Q: The target is the Activator of Hsp90 ATPase homologue 1/2-like C-terminal domain-containing protein from Caulobacter.

Target sequence: MAEPIVSEITVEALPAEVFARFVGDMGRWWPMAYSRGGARFATVHVEPVAGGSWFEVDRDGVESPWGDVRAYDPGHRLVVGFNIAPDRGVEPLERQSEVEFRFEPAGEGTRVIVEHRSLDRHGRGEEAIRQGMASDHGWPLILASFARELRFPRTPALSAS

Starting minibinder: MEKGDFYNPSIEEILKGEIFYYKRYVREAKEAGNKDNEALFKAKLELLQFLLKIAEKIRKENQ

Here is the predicted structure of the unmutated complex.
């Protein structure tokens, strides 16, 4: 049985805000190196309902699926399938891993926890996924990119202080 | 540069991603009239662009 990859950060905002920005603003902070589009990546979307889609959009408006939304608990938890093979192919459902994002109170802030599990379902791809996503440049870098977005105001509505 | 394994991006790919976001931060600061943030983000963008040039040169010299 494959061990999950677990990574976490703590940020200085309340869980409801952190969830809304993590999920609703994912395209503002998700590292484009972790996309099928690469240099052509424009954004990524999470549909806010179980049964919805998690997908990227490139500069020409071409959509590429990342997985399905399996649980959507505002302020608390997002669970998604993850279909990206090491060669950027789209894995069928039986070969997809699963990613859980949890948002837990931590004093006046939030502990954001990523659990990436069932990597063995990717088959031959498991080793590459584990090596990359468990390393400092994997999930820790992705979470650090979110923390950066929280520190920098996006357009004026978020920079009032 | 040849696209490799999705899960093991190069430093160049990572830097290109950072440059992408800082270009947006510069544009948004300019549109908002926030000159202090515009200057800050431009300085960070210039450093990232310089580092990318260095990374590309090192890669080419190692081939």
């Amino acid at each position: 049985m494959a061990e999950p990859i677990v990574s976490e950060i703590t940020v200085e905002a309340l869980p409801a805000e952190v969830f809304a920005r993590f999920v609703g603003d994912m395209g503002r902070w998700w590292p484009m190196a972790y996309s099928r589009g690469g240099a052509r990546f424009a954004t990524v979307h999470v549909e806010p309902v179980a049964g919805g889609s998690w997908f990227e959009v490139d500069r020409d408006g071409v959509e590429s699926p990342w997985g399905d939304v399996r649980a959507y608990d505002p302020g608390h938890r997002l669970v998604v399938g993850f279909n990206i093979a090491p060669d950027r192919g789209v894995e069928p459902l039986e070969r997809q891993s699963e990613v859980e994002f949890r948002f837990e109170p931590a004093g006046e802030g939030t502990r954001v926890i990523v659990e990436h599990r069932s990597l063995d379902r990717h088959g031959r791809g498991e080793e590459a996924i584990r090596q990359g996503m468990a390393s400092d440049h994997g999930w820790p870098l992705i979470l650090a990119s979110f923390a950066r977005e929280l520190r920098f105001p996006r357009t004026p509505a978020l920079s009032a202080s | 540069m040849e696209k490799g394994d999705f899960y093991n991006p190069s430093i160049e790919e990572i830097l290109k991603g950072e440059i992408f976001y800082y270009k947006r931060y510069v544009r948004e600061a300019k549109e908002a009239g926030n000159k202090d943030n515009e200057a800050l983000f431009k300085a960070k963008l210039e450093l990232l662009q310089f580092l990318l040039k260095i990374a590309e040169k090192i890669r080419k010299e190692n081939q």

A: All structures here, and every gain, loss or tie, are computed rather than measured.

Q: Binder Lys3 lies against the like-charged target Arg88, and binder Ala32 grazes target Pro156. Is K3H/A32E predicted to outperform the starting sequence?

A: No, it is predicted to be on par, so the start remains the parent sequence. His3 only brushes target Arg88, and Glu32 target Thr155, suggesting neither contributes much.

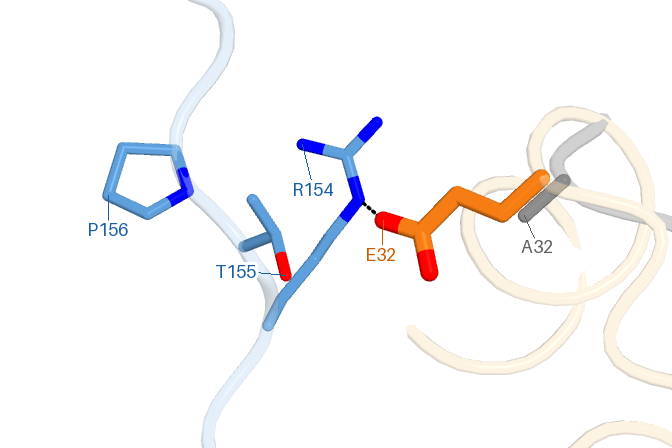
A32E near target Thr155 and Pro156, with the old side chain gray, the new one orange and target residues blue. The close-ups each come from a single predicted structure, whose polar contacts are dashed; the text counts only contacts that most of the models share.

Q: Binder Phe6 and Tyr7 nestle around target Ile84 and Pro86, Asp5 skims Arg88 on the target, and binder Phe20 meets target Met32. With D5Y/F6I/Y7K/F20T, is modelled binding tightened or loosened?

A: Loosened, by the look of the prediction. The pose shifts: Tyr5 reaches target Arg88 and Thr20 keeps its partner, but Ile6 loses a backbone hydrogen bond and Lys7 disengages. Removing both rings from a hydrophobic patch probably hurts.

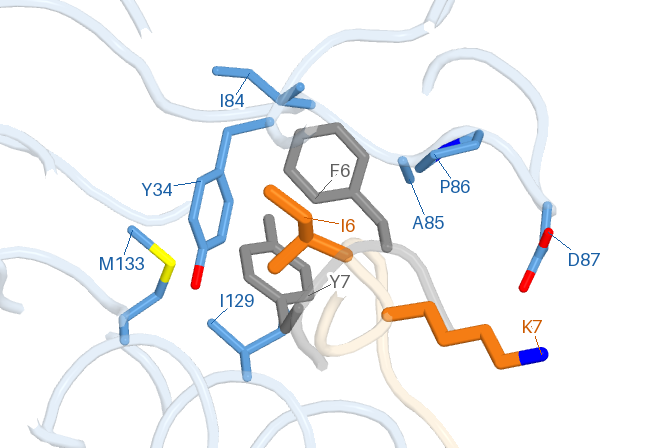
F6I/Y7K near target Tyr34, Ile84 and Met133.

Q: Binder Asn8 and Gly17 lightly touch target His137 and Met32, respectively. Suppose N8S/G17I is introduced: what happens?

A: Predicted binding decreases. Ser8 stays peripheral, while Ile17 meets target Pro31 and Ala33. Its bulk may displace its neighbours, since binder Pro9 and Tyr21 both lose some packing.

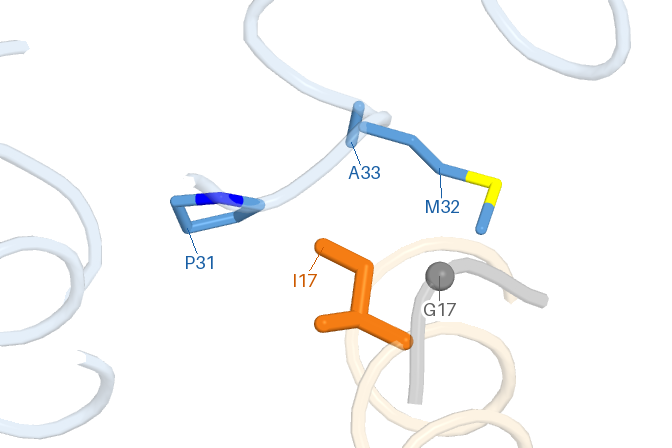
G17I near target Pro31, Met32 and Ala33.

Q: Binder Pro9 rests on target Ala33 and Tyr34, and binder Phe41 on target Phe152. Predict the outcome of P9F/F41M on complex formation.

A: It is predicted to be disfavoured. Phe9 adds target His137 and Met41 retains target Phe152, so the contacts leave the loss unexplained.

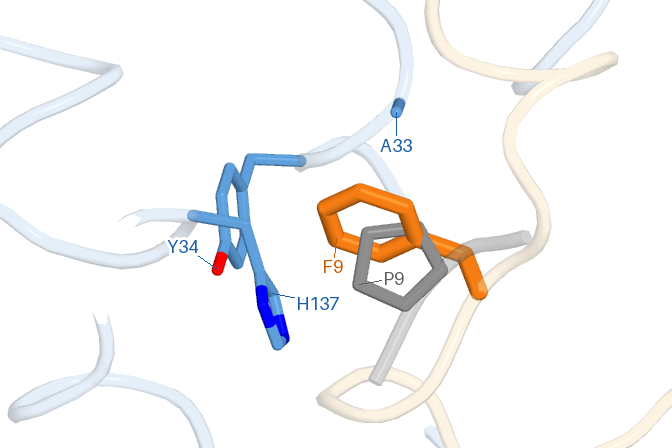
P9F near target Ala33, Tyr34 and His137.

Q: Binder Tyr7 sits among target Phe82, Ile129 and Met133, binder Glu28 pairs with target Arg28, and binder Asp5 and Ala32 are peripheral. Is D5V/Y7N/E28L/A32K a poorer predicted binder than the parent sequence?

A: Yes, it is predicted to be far poorer. No reliable pose emerges, so blaming the lost ring or salt bridge is conjecture.

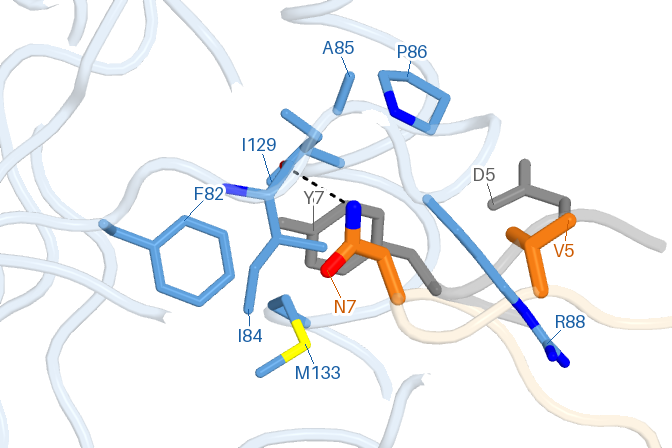
Y7N/D5V with target Phe82, Ile84 and Pro86.

Q: Binder Phe6 and Pro9 touch target Tyr34, binder Ile14 touches target Leu141, and binder Lys16 is free. Is F6V/P9M/I14H/K16W expected to outperform the parent sequence?

A: No, it is expected to underperform badly. Met9 keeps its site and Trp16 gains target Met32 and Ala39, but Val6 loses target Ile84 and His14 scarcely reaches target Leu141. Thinner hydrophobic packing is a likely cause.

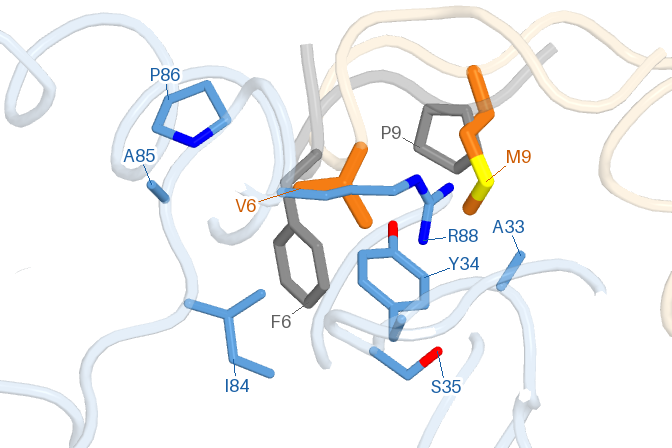
F6V/P9M near target Ala33, Tyr34 and Pro86.

Q: Binder Arg24 and Glu28 both engage target Arg28, and binder Lys3 adjoins target Arg88. Does K3Q/R24V/E28S tighten or loosen modelled binding?

A: Seemingly neither, so the parent sequence stands. In a different pose, Val24 meets target Ala33, while Gln3 and Ser28 lack steady partners. The salt bridge may be dispensable, though the new pose clouds that inference.

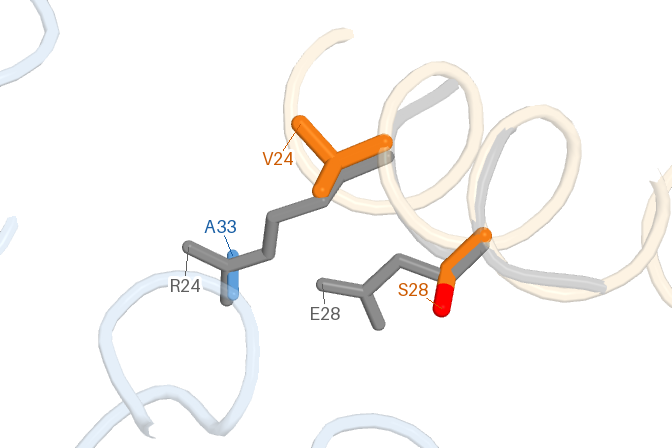
R24V/E28S near target Ala33, with the old binder overlaid on the new pose.

Q: Binder Tyr21 lies along target Arg28, Trp29 and Trp30, while binder Lys3, Tyr7 and Phe20 touch target Arg88, Ile84 and Met32, respectively. How does K3D/Y7W/F20D/Y21E affect complex formation?

A: It is predicted to be disfavoured. Asp3 disengages, Trp7 lacks the tyrosine's hydrogen bond to target Ile84, Asp20 stays on target Met32, and Glu21 hardly makes contact. Carboxylates at 20 and 21 probably suit this largely nonpolar surface poorly.

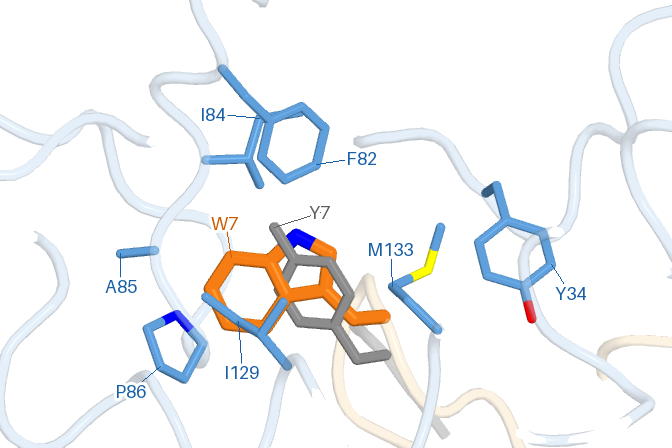
Y7W near target Phe82, Ile84, Ile129 and Met133.

Q: Binder Phe6 and Tyr7 hydrogen-bond to the target backbone at Pro86 and Ile84, and binder Glu13 grazes target Ala33. Is F6L/Y7S/E13D a poorer predicted binder?

A: Yes, far poorer in the prediction. Leu6 still packs and Asp13 stays marginal, but Ser7 retains only target Ile129. Both hydrogen bonds vanish, and serine is probably too small for its site.

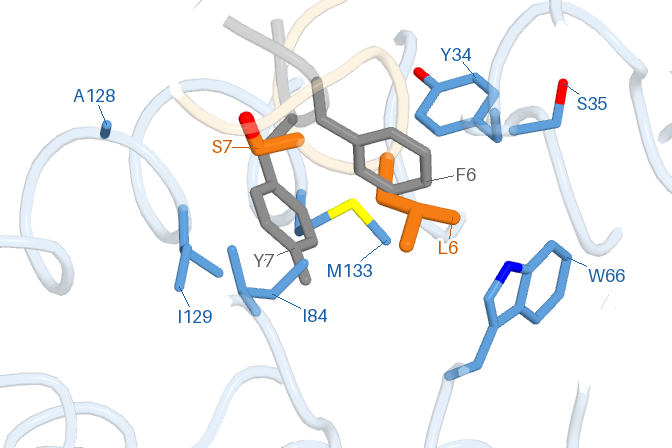
F6L/Y7S near target Trp66, Ile84 and Ile129, with the old binder overlaid on the new pose.

Q: Binder Gly4 makes a backbone hydrogen bond to target Arg88, and binder Pro9 contacts target Ala33 and Tyr34. If G4D/P9I goes in, is it a poorer predicted binder?

A: No, it is predicted to be better and becomes the parent sequence. Asp4 gives up that bond, but Ile9 adds target His137, and binder Glu18 packs against target Arg148. A branched aliphatic side chain may fit position 9 well, though neither edit is isolated.

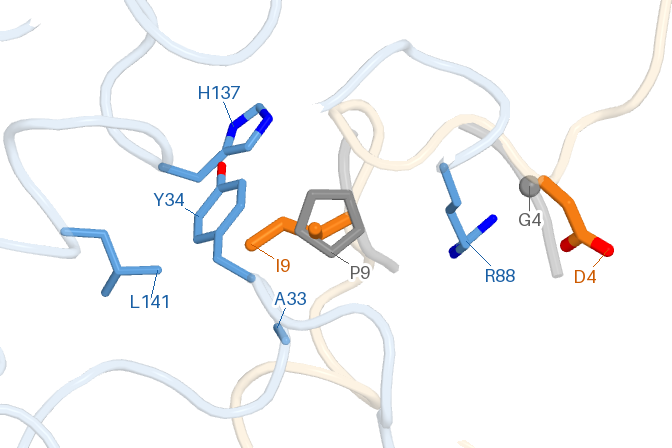
P9I/G4D near target Tyr34, Arg88 and His137.

Q: Binder Lys3 now has no steady partner, and Asp4 just brushes target Pro86. Is K3F/D4G predicted to outperform the new parent sequence?

A: No, it is predicted to underperform. Phe3 covers target Met32, Ala33, Gly38 and Ala39, and Gly4 regains its hydrogen bond, so the contacts do not account for the drop.

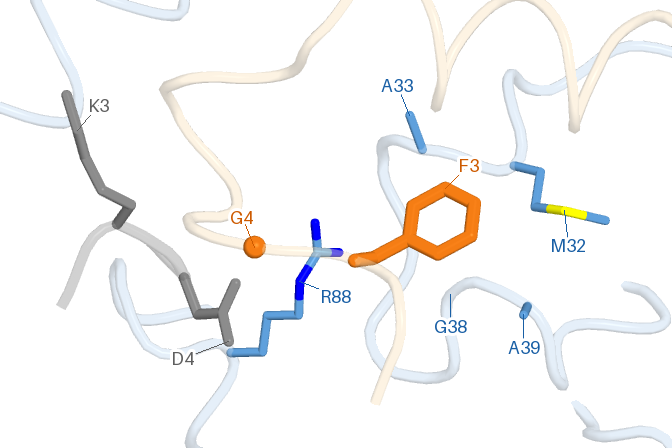
K3F/D4G near target Met32, Ala39 and Arg88, with the old binder overlaid on the new pose.

Q: Binder Phe20 leans on target Met32 and Phe41, while binder Ala29 makes no steady contact. With F20H/A29G, is modelled binding tightened or loosened?

A: Seemingly neither, and the edits are dropped. His20 keeps target Met32 and Gly29 remains unengaged, suggesting position 20 does not need phenylalanine.

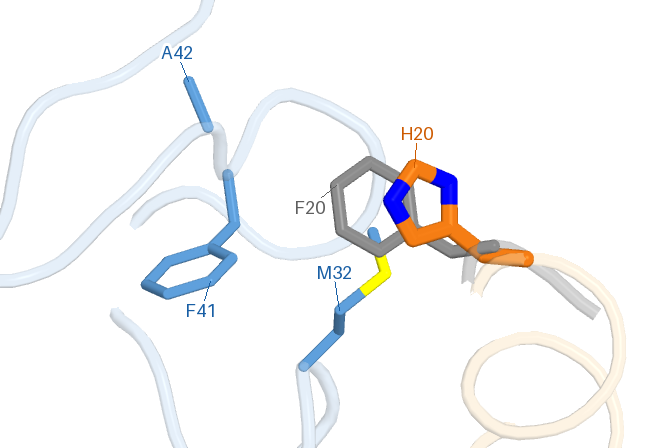
F20H near target Met32, Phe41 and Ala42.

Q: Binder Lys3 is free, binder Asp5 skims target Pro86, and target Met32 meets binder Phe20 and, faintly, Lys16. What happens on introducing K3F/D5N/K16F/F20L?

A: Predicted binding increases, and all four edits carry forward. Phe3 lies against target Arg88, Phe16 against target Ala39 and Leu20 against target Met32, while Asn5 stays peripheral. Trading two lysines for rings that pack plausibly helps, but no single edit can take the credit.

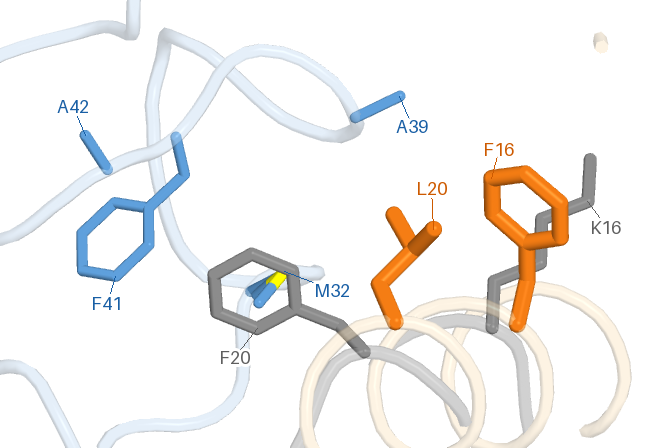
F20L/K16F near target Met32 and Ala39.

Q: Target Arg148 forms a salt bridge with binder Glu18 and supports binder Tyr22. Predict the outcome of E18D/Y22P on complex formation.

A: It is predicted to be strongly disfavoured. Asp18 keeps the bridge, but Pro22 loses contact and neighbouring Tyr21 leaves target Trp30 and Met32. Proline, lacking a backbone NH, probably distorts the helix.

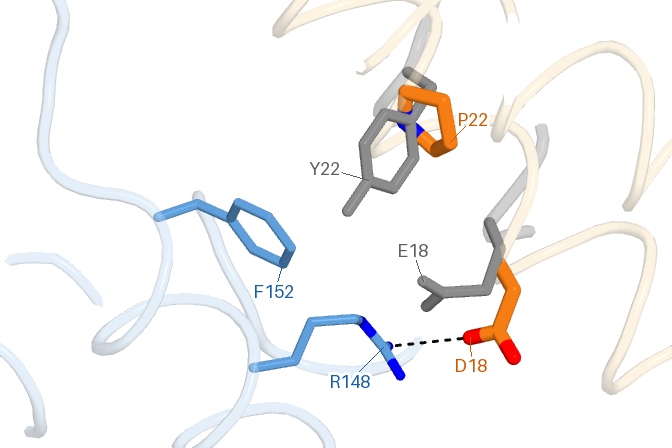
E18D/Y22P near target Arg148 and Phe152.

Q: Binder Gly17 and Ala32 graze target Met32 and Thr155, respectively, and binder Arg24 now lacks a steady partner. Is G17F/R24Y/A32Y a poorer predicted binder?

A: Yes, it is predicted to be far poorer, with no dependable pose. Crowding at position 17 is possible, as the earlier Ile17 variant also falls short.

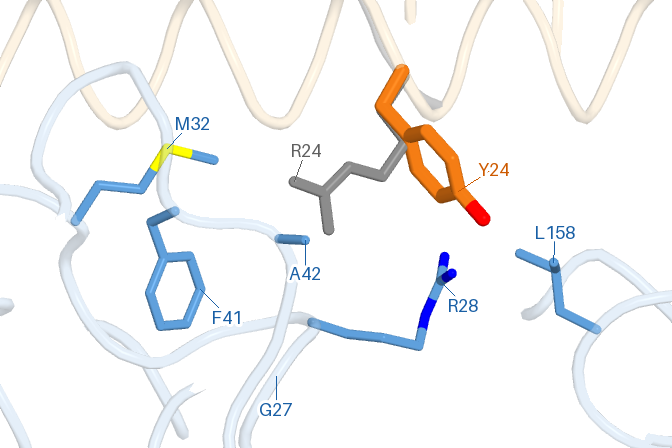
R24Y near target Arg28 and Met32, with the variant overlaid on the earlier design's pose.

Q: Binder Asn5 brushes target Pro86 and Ala128, while binder Glu28 pairs with target Arg28 and touches target Leu158. Is N5W/E28Y expected to outperform the parent sequence?

A: No, it is expected to fall far behind. Its placement is too uncertain to read contacts, though added bulk or the lost charge might contribute.

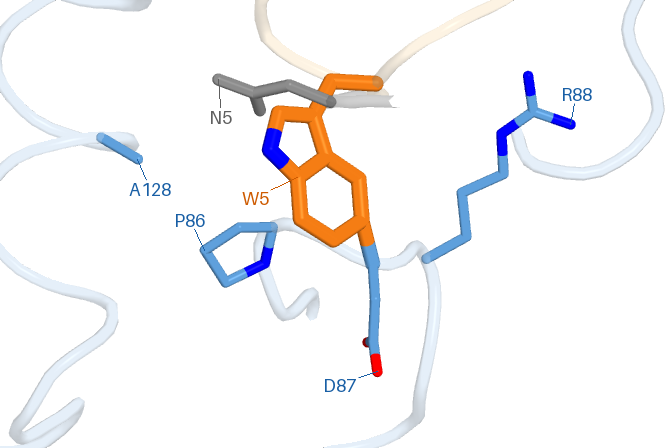
N5W with target Pro86, Arg88 and Ala128.

Q: Binder Phe6 sits among target Tyr34, Ile84 and Pro86, and binder Phe41 against target Phe152. Does F6I/F41Y tighten or loosen modelled binding?

A: The prediction points to loosening. Ile6 keeps the same partners, whereas Tyr41 disengages. That lost contact, or less complete filling at position 6, could be responsible.

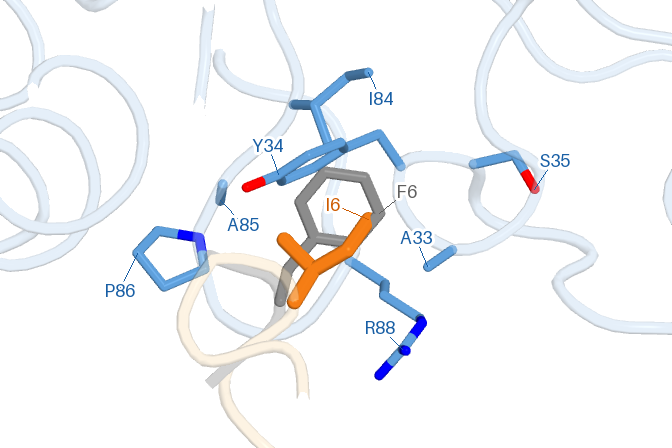
F6I near target Tyr34, Ile84 and Pro86.

Q: Binder Glu13 skims target Ala33, while binder Phe16 and Leu20 rest on target Ala39 and Met32. Suppose E13L/F16V/L20Y is introduced: what happens?

A: Predicted binding decreases. Leu13 gains target Met32, Ala33, Gly38 and Ala39, and Tyr20 keeps its partner. However, Val16 hardly reaches target Ala39 and binder Tyr21 leaves target Met32, which may outweigh the gain.

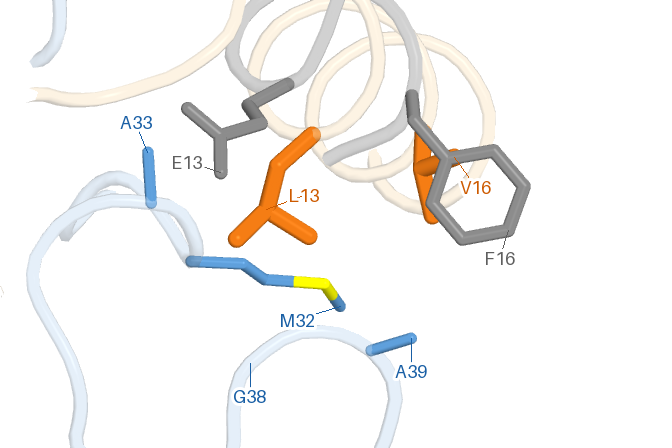
E13L/F16V near target Met32, Ala33, Gly38 and Ala39.

Q: Binder Tyr21 spans target Arg28, Trp29, Trp30 and Met32 and hydrogen-bonds to the Trp30 backbone; binder Asp4 and Asp36 are free. Predict the outcome of D4G/Y21M/D36E on complex formation.

A: It is predicted to be favoured, and the edits are kept. Met21 touches only target Trp29 and Glu36 stays free, but Gly4 bonds to target Arg88 again and binder Phe3 gains target Met32, Ala33 and Gly38. The loop may settle better, yet Phe3 with Gly4 loses in an earlier trial, so any benefit seems to depend on context.

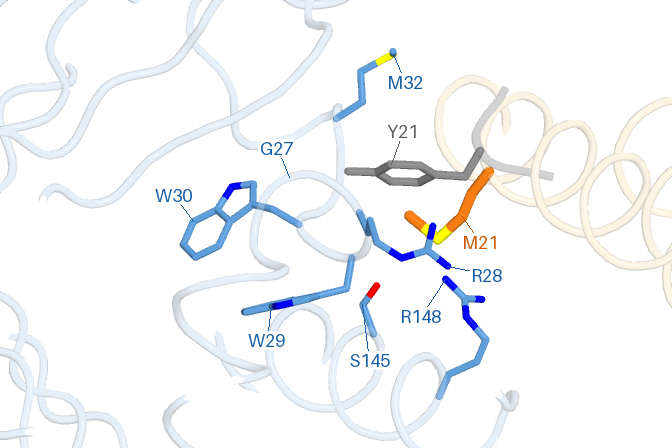
Y21M near target Arg28, Trp29 and Trp30.

Q: Which design is best overall?

A: That last one, predicted to bind far better than the start. It carries K3F/D5N/P9I/K16F/F20L/Y21M/D36E.

Final sequence: MEFGNFYNISIEEILFGEILMYKRYVREAKEAGNKENEALFKAKLELLQFLLKIAEKIRKENQ

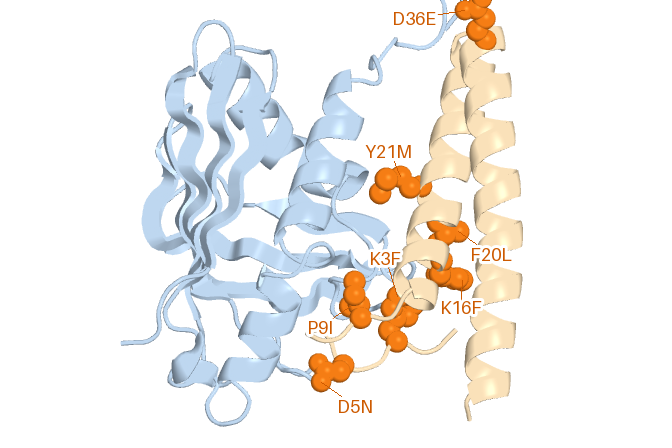
The final complex, with the target pale blue, the binder pale orange and side chains that differ from the start as orange spheres.

Q: What does this target want from a binder?

A: The predictions favour a loop with Phe6 and Tyr7 filling the hydrophobic patch around target Phe82, Ile84 and Pro86 and hydrogen-bonding to its backbone. Binder Phe3, Ile9, Phe16 and Leu20 extend nonpolar cover around target Met32, Ala33 and Ala39, though each arrives alongside other edits.

The best design also keeps binder Ile14 on target Leu141, binder Glu18 and Tyr22 on target Arg148, and binder Tyr25 and Phe41 on target Phe152. Binder position 21 accepts tyrosine or methionine.

The predictions argue against replacing the rings at 6 and 7, adding bulk at 17 or putting proline at 22. Extra contacts alone do not assure better predicted binding.